A phenylalanine juts from a helix of the ribonuclease P protein component of Microbulbifer, offering an aromatic ring in a site otherwise rich in lysine and arginine. The binder facing it is a nanobody, numbered here sequentially along its chain rather than by an antibody scheme.

Target sequence: MNTGQDRPDQSFGKTRRLLTADAFNAVFSEPQIKSAHPQAVLLARPSNQPCSRMGLVVAKKKIRLACDRNRFKRIAREAFRCHFAVHLPVDVVVIARPGAGEMDTAALHKMFGKLWRKLQKRVEQHLREAGAS

Starting nanobody: EVQLQASGGGLVQAGGSLRLSCAASGSTDGILAMAWYRQSPGKERELVAKSLTTLTISADSVKGRFTISNDAAKNTVDLQMNSLKPEDTAVYYCNAMEVRFYGDDEIIRWVWGQGTQVTVSS

Predicted starting complex, target first:
Amino acid sequence: MNTGQDRPDQSFGKTRRLLTADAFNAVFSEPQIKSAHPQAVLLARPSNQPCSRMGLVVAKKKIRLACDRNRFKRIAREAFRCHFAVHLPVDVVVIARPGAGEMDTAALHKMFGKLWRKLQKRVEQHLREAGAS
Amino acid sequence: EVQLQASGGGLVQAGGSLRLSCAASGSTDGILAMAWYRQSPGKERELVAKSLTTLTISADSVKGRFTISNDAAKNTVDLQMNSLKPEDTAVYYCNAMEVRFYGDDEIIRWVWGQGTQVTVSS
């Protein structure tokens, strides 16, 4: 749990989000860590930020209906908050793939739970190896 | 399994325009991003512009002059090049970033198209 000024609210939510094209491109150019499922891909790159941040790429081509895109985004963010450590200095991009819009809420929670936990293990290993060298 | 076909290069006078087009075929549902790079003689290949499905990114040297656009339904990405300068002379390469799955694992890889020559004469 974060202490002091690090309480969940709108301003902390924005500091946990990738907001610029340059931040997204940094992850896409060198995705050093990844976690994938047929309906979603997580790409990650170490950052100089004090906490982990996430961004979302949810194209209309991949999920046609706006309500389904919003549901996907909400569940991805909820799972990030629940399953991924705040203190890891990494930027993550979540990419929707075909078929994600047809998944119900329970399936999305199960998928993202697995994806975020797998990503965290891989990030932690990556950071240990980078610190050891 | 993804194949990229680039077209539209050629010779043009300074100040002119060209439109490059790149079409992806094969198993295209794994494509995460598409981009244009260029390589001038004696230099390393450099990013010109990249299309993420909701965002585009351009190199500073071409901002305001080059525009990348995509047609998600056709899996194409075009580079409109205006106000061309002799310094834009290069071989231009289309590129796609692709995810592939096998079992419980995955590969991220980059697929390159054939280069197309753009020559800008003074």

That ring is the target's Phe28, and all three of the nanobody's CDR loops reach it. CDR1 and CDR3 also meet the target's Arg97, while the binder's Glu106 forms salt bridges with Lys118 and Arg122. All structures and effects described here come from calculation, with no experiment behind them. Each design is built on, and compared with, the best one so far, called the current lead.

## Design 1: F101H

F101H is predicted to impair binding. In CDR3, Phe101 lies against the target's Ala36, His37, Pro38 and Arg97, but with histidine the complex cannot be modelled reliably. A more polar ring may suit this patch poorly. The starting design remains the current lead.

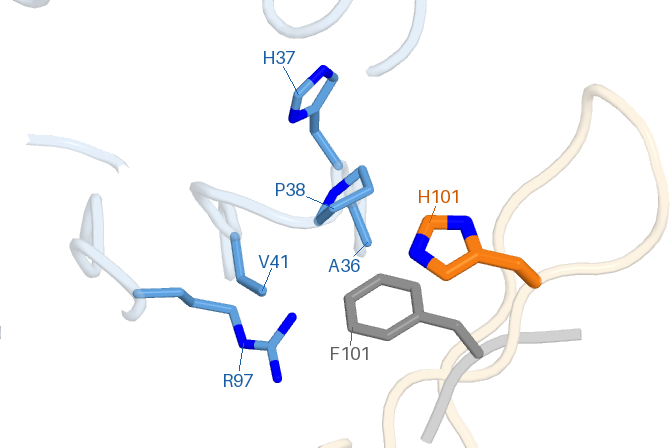
F101H near the target's Ala36, His37, Pro38 and Arg97, with the old side chain gray, the new one orange and target residues blue. In every panel, a dashed line is a polar contact in that particular model; a bond that most other predictions lack is treated as absent in the text.

## Design 2: I31M

With I31M, computed binding is essentially unchanged. Ile31 in CDR1 only grazes the target's Lys62, and methionine finds no consistent partner. Elsewhere, the binder's Leu55 gains contact with Phe28 and Glu106 hydrogen-bonds to the Ala36 backbone, while Trp110 leaves the target's Pro31. The substitution is not kept.

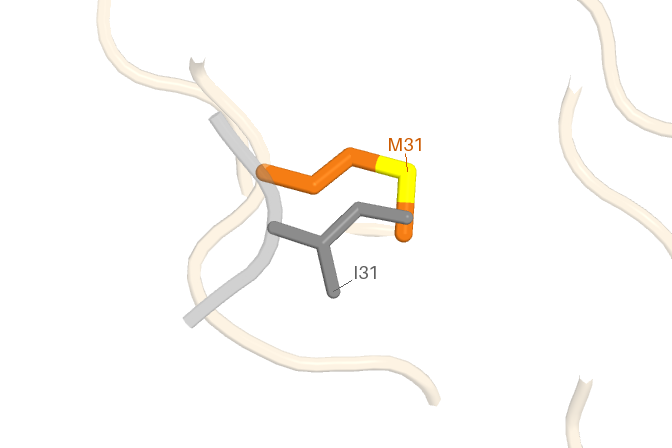
I31M, with no target residue near enough to be drawn.

## Design 3: L55M+F101L+I108R

Predicted affinity falls with L55M+F101L+I108R. In the current lead, Leu55 in CDR2 covers the target's Ala21 and Phe24, Phe101 sits by Ala36, and Ile108 in CDR3 rests against Lys34 and Leu43. The variant has no dependable binding geometry. Arginine beside the target's Lys34 could be repelled, but the effects cannot be separated, and all three substitutions are dropped.

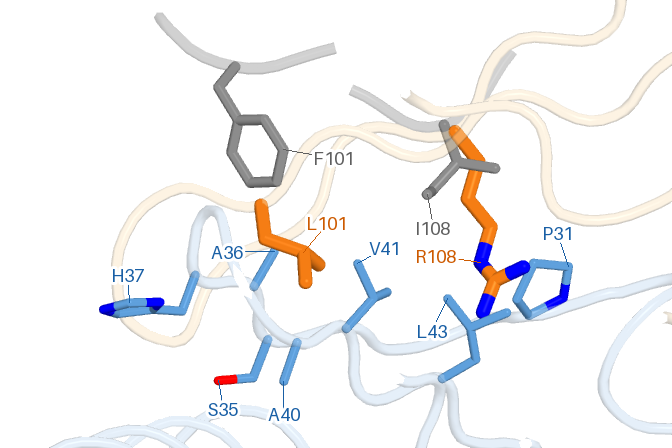
F101L and I108R overlaid on the earlier pose, near the target's Pro31, Ala36, His37, Val41 and Leu43.

## Design 4: G30Y+A33W+K50Y

The combination G30Y+A33W+K50Y is computed to be unfavorable. In CDR1, Gly30 brushes the target's Arg97 and Ala33 meets Phe28, while Lys50 in CDR2 hydrogen-bonds to the target's Ser29. With aromatic rings at all three positions, the binder's placement becomes uncertain. Crowding is a plausible cause, though no single ring can be blamed. The current lead stays.

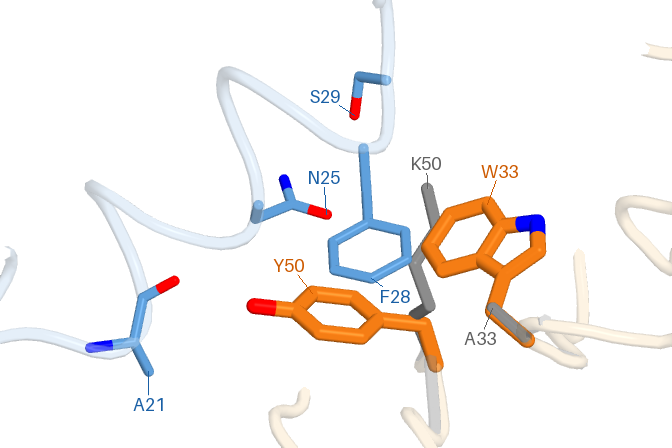
K50Y and A33W overlaid on the earlier pose, beside the target's Ala21, Asn25, Phe28 and Ser29.

## Design 5: D29E+L32V+F101W

Computed binding goes down with D29E+L32V+F101W. In CDR1, Asp29 makes a backbone hydrogen bond with the target's Arg97, and Leu32 touches Ile95. Valine might fall short of Ile95, or tryptophan might overfill the space used by Phe101, but the model is too uncertain to show new contacts. None is carried forward.

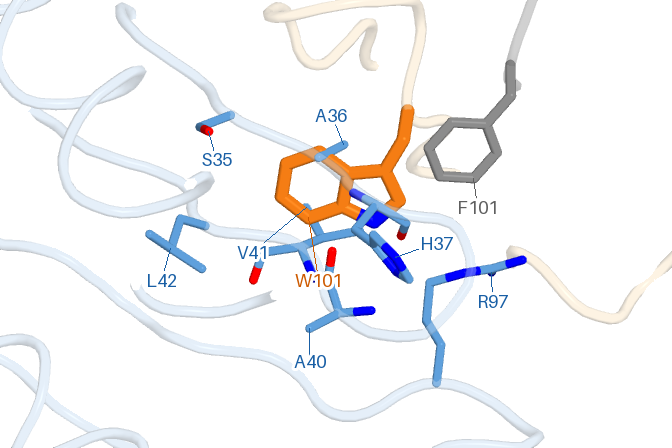
F101W overlaid on the earlier pose, among target residues including Ala36, His37, Val41 and Arg97.

## Design 6: L52I

L52I is predicted to improve binding. Leu52 in CDR2 contacts the target's Phe28, and isoleucine keeps that contact while also reaching the target's Val57. The two side chains are isomers, so the gain probably comes from shape: branching nearer the backbone seems to fit this hydrophobic patch better. This design becomes the current lead.

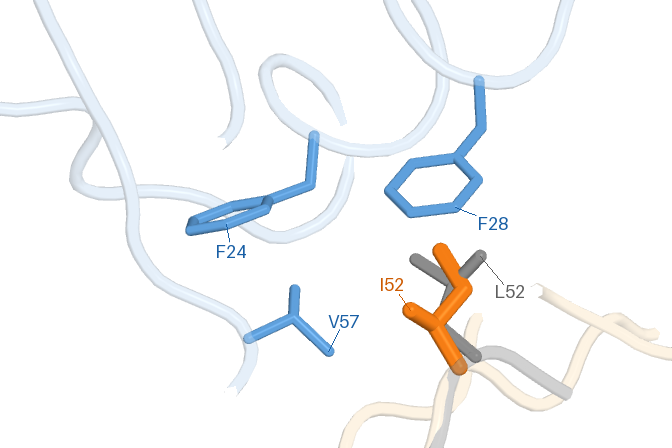
L52I beside the target's Phe24, Phe28 and Val57.

## Design 7: G30N

Predicted affinity rises sharply with G30N. Where glycine only skimmed the target's Arg97, asparagine forms a hydrogen bond with it. An amide oxygen is a natural acceptor for arginine, which may explain part of the gain. CDR3 adjusts too: Asp105 gains a salt bridge with Arg122 and Ile108 reaches the target's Pro31, although Val99 loses touch with Arg97. Asn30 joins Ile52 in the current lead.

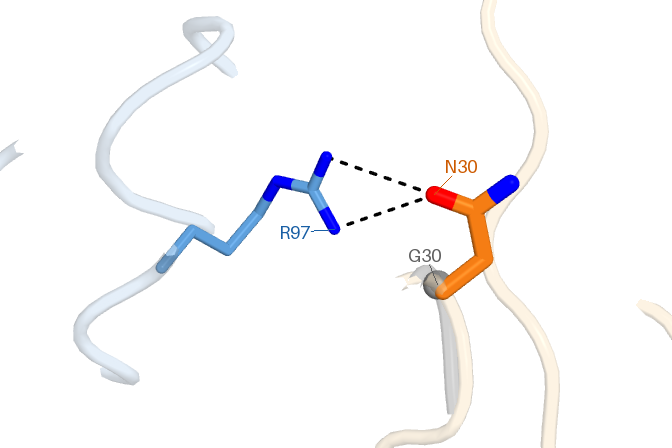
G30N next to the target's Arg97.

## Design 8: F101V

F101V leaves predicted affinity about where it was. Valine touches the same target residues as phenylalanine, namely Ala36, His37, Pro38 and Arg97, so a ring appears unnecessary here. The binder's Val99 gains a backbone hydrogen bond to Arg97, while Asp29 and Asn30 lose theirs and the binder's Met97 leaves Pro31. These changes may offset one another, and Phe101 stays.

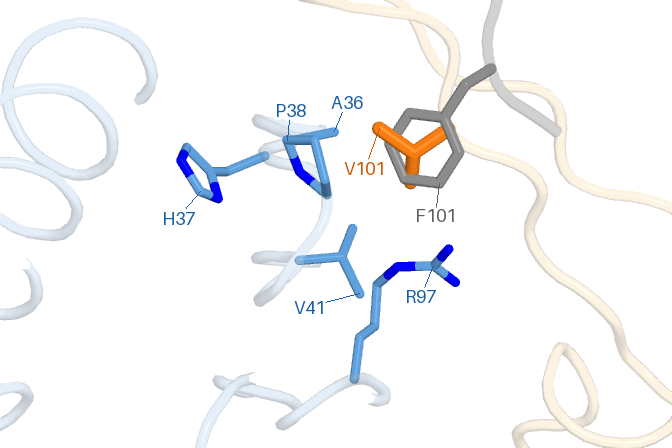
F101V with the target's Ala36, His37, Pro38, Val41 and Arg97.

## Design 9: I108E

I108E is computed to be strongly unfavorable. Ile108 lies against the target's Pro31, Lys34 and Leu43, and with glutamate no credible complex emerges. A nearby lysine might seem to invite an acid, but proline, leucine and the hydrocarbon stem of lysine make a greasy surface. Burying a charge there probably costs more than pairing could repay. Isoleucine is retained.

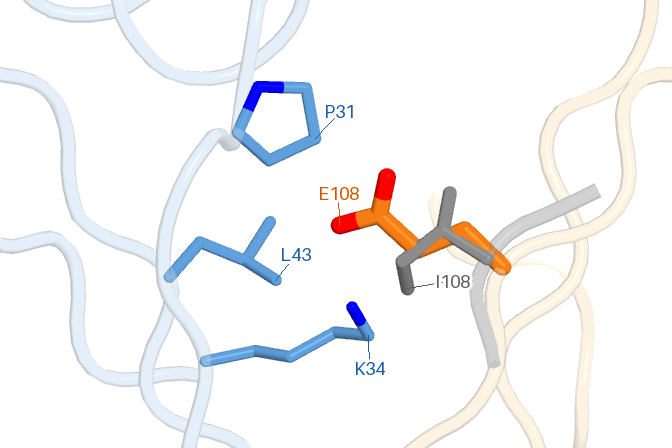
I108E overlaid on the earlier pose, facing the target's Pro31, Lys34 and Leu43.

## Design 10: I107V

Computed binding hardly moves with I107V. Ile107 in CDR3 makes only glancing contact with the target's Lys34, and the shorter valine has no lasting contact. Unlike its neighbor at 108, this residue seems to contribute little. The current lead is unchanged.

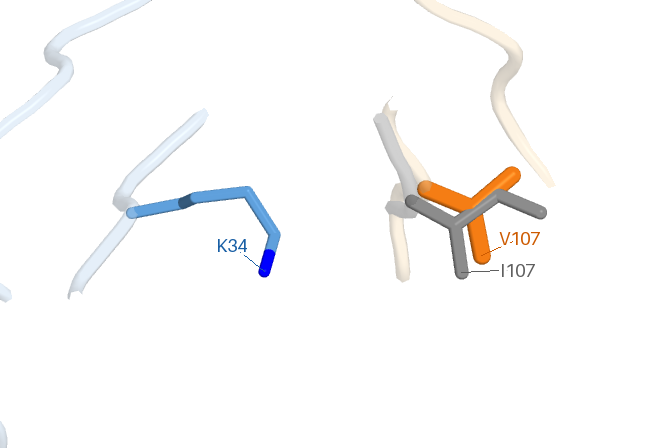
I107V near the target's Lys34.

## Design 11: V99D

With V99D, computed binding goes down steeply. Val99 in CDR3 rests on the target's Val41, and aspartate trades that contact for a salt bridge with Arg97. The binder's Asp29 and Asn30 lose their hydrogen bonds to that arginine, and Asp29 also leaves Pro98. New contacts from Leu32 to Phe28 and Glu106 to Val41 do not compensate. The acid appears to compete with CDR1 for Arg97 while giving up a nonpolar contact, a reminder to weigh a salt bridge against what it displaces. Valine stays.

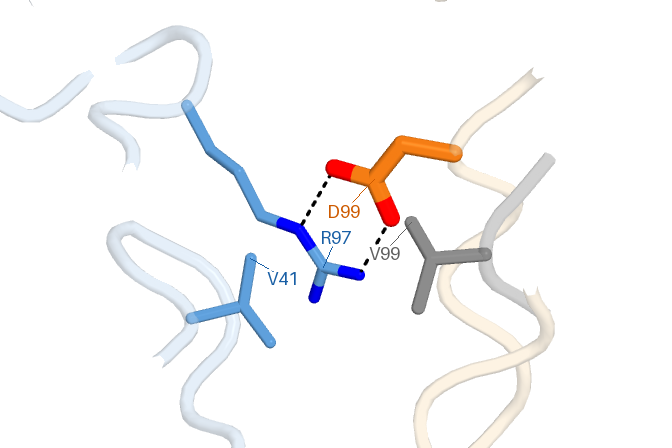
V99D with the target's Val41 and Arg97.

## Design 12: F101I

The substitution F101I is computed to be favorable. Isoleucine keeps contact with the target's Ala36 and Arg97 but gives up His37 and Pro38, so the contacts alone do not explain the gain. Given the results with histidine and valine, one reading is that this spot prefers a nonpolar side chain between valine and phenylalanine in size. The similarly sized leucine appeared only alongside other substitutions and cannot test that idea. Ile101 enters the current lead.

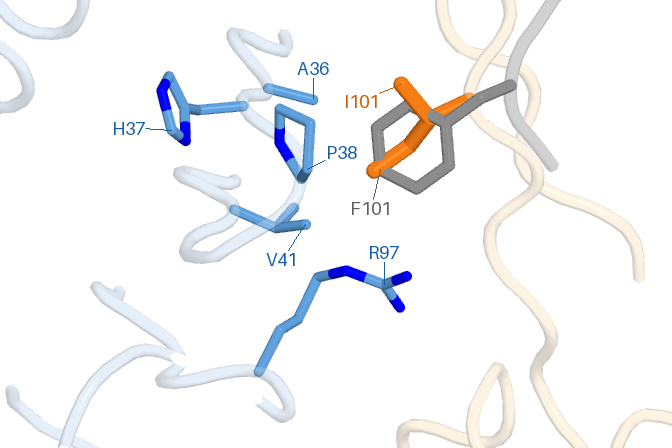
F101I with the target's Ala36, His37, Pro38, Val41 and Arg97.

## Design 13: A33V+I52V+I108W

A33V+I52V+I108W is predicted to impair binding severely. Val33 loses alanine's contact with the target's Phe28, and Val52 keeps Phe28 but no longer reaches the target's Val57. Trp108 stays by Lys34 but exchanges Pro31 and Leu43 for Ala36.

The whole binder shifts. Its Leu55 and Ile57 move onto Phe28 and Ile101 meets Pro38, but Asp29 leaves Pro98, and hydrogen bonds are lost from Asn30 to Arg97 and from Lys50 to Asn25. Altered side-chain sizes probably spoil the fit, though the individual effects are unknown. All three are discarded.

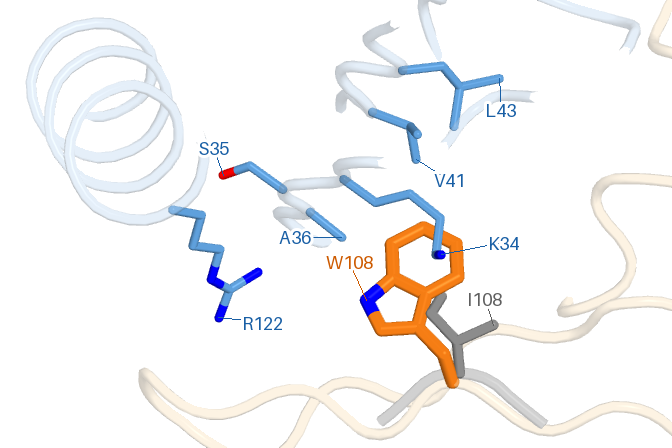
I108W with the old binder overlaid on the new pose, near the target's Lys34, Ala36, Val41, Leu43 and Arg122.

## Design 14: T54D

T54D makes no appreciable difference to predicted affinity. Neither threonine nor aspartate at this CDR2 position engages the target consistently, so the added charge apparently has nothing to act on. The current lead stands.

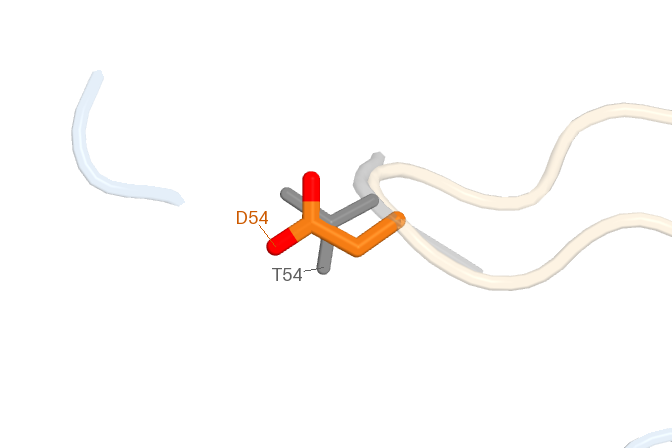
T54D, with no target residue within drawing range.

## Design 15: T53G+T54D+I108L

Computed binding goes up with T53G+T54D+I108L. Thr53 in CDR2 sat against the target's Val57 and Ala59, which glycine only just reaches. Asp54 now contacts Ala59 and hydrogen-bonds to the backbone of Lys60, neither of which it did as a lone substitution. Leu108 keeps isoleucine's contacts with Pro31, Lys34 and Leu43. Glycine may give the loop the room or flexibility to bring aspartate in, although this design cannot apportion the credit. All three pass into the current lead.

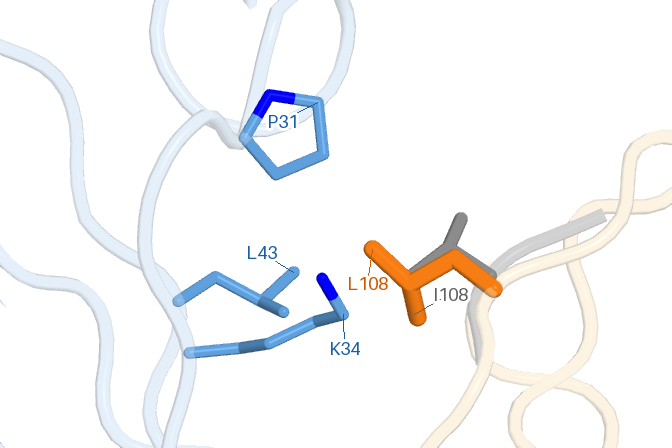
I108L against the target's Pro31, Lys34 and Leu43.

## Design 16: L108I

The reversal L108I is computed to be roughly neutral. Isoleucine here retains the target's Lys34 but loses Pro31 and Leu43. Since either isomer serves about equally well, the previous gain probably arose from the CDR2 pair at 53 and 54. Leucine stays.

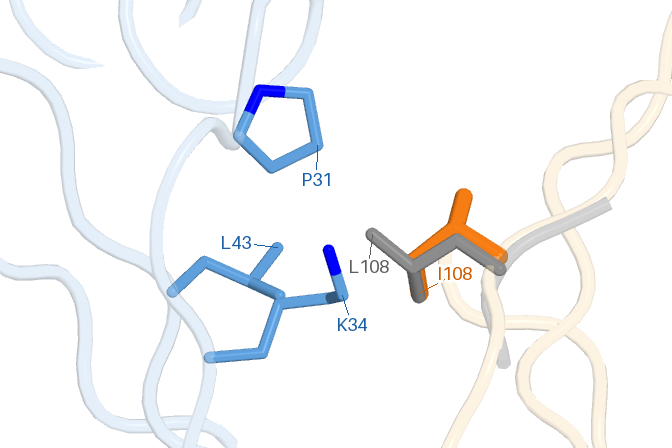
L108I beside the target's Pro31, Lys34 and Leu43.

## Design 17: M97L

Predicted affinity holds about level with M97L. The binder's Met97 in CDR3 lies against the target's Phe28 and Pro31, whereas leucine only lightly touches Phe28 and Leu43. The looser contact carries no clear penalty, suggesting some tolerance here. Methionine is kept.

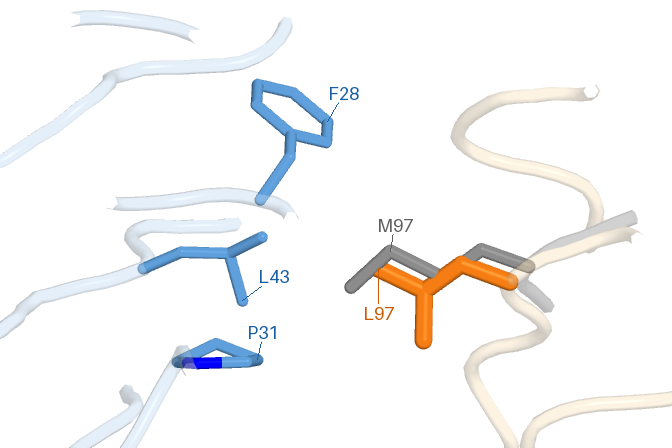
M97L near the target's Phe28, Pro31 and Leu43.

## The final design

The best design overall is design 15, which carries G30N+L52I+T53G+T54D+F101I+I108L. Its interface is modelled with confidence, and its predicted binding is far better than that of the starting nanobody.

Final sequence: EVQLQASGGGLVQAGGSLRLSCAASGSTDNILAMAWYRQSPGKERELVAKSIGDLTISADSVKGRFTISNDAAKNTVDLQMNSLKPEDTAVYYCNAMEVRIYGDDEILRWVWGQGTQVTVSS

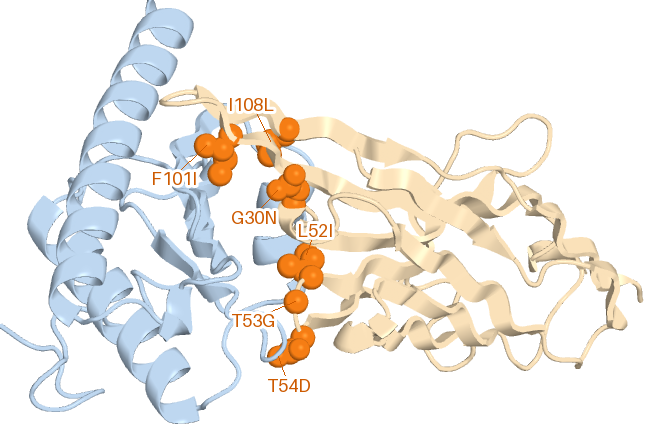
The final complex, with the target pale blue, the binder pale orange and side chains that differ from the start as orange spheres.

## What this target wants

The predictions favor a close nonpolar fit around the target's Phe28, supplied by the binder's Ala33, Ile52 and Met97, with Ile52 extending to the target's Val57. In CDR3 they favor moderately sized aliphatic side chains: valine at 99 against Val41, isoleucine at 101 against Ala36 and Arg97, and leucine or isoleucine at 108 by Pro31, Lys34 and Leu43.

Among polar residues, asparagine at 30, hydrogen-bonded to the target's Arg97, gives the largest predicted gain. Glycine at 53 with aspartate at 54 appears to help as a pair, engaging Ala59 and the Lys60 backbone. The binder's Asp105 pairs with Arg122 and Glu106 with Lys118 and Arg122, though neither was varied. Binder positions 31 and 107 seem to matter little.

The predictions disfavor acids at 99 or 108, despite the positive charges nearby, and histidine at 101. Designs introducing tryptophan or tyrosine also fare poorly, though always with other substitutions present. Overall, the models favor covering the target's nonpolar patches with well-fitting aliphatic side chains and placing polar groups where they add a bond without displacing one.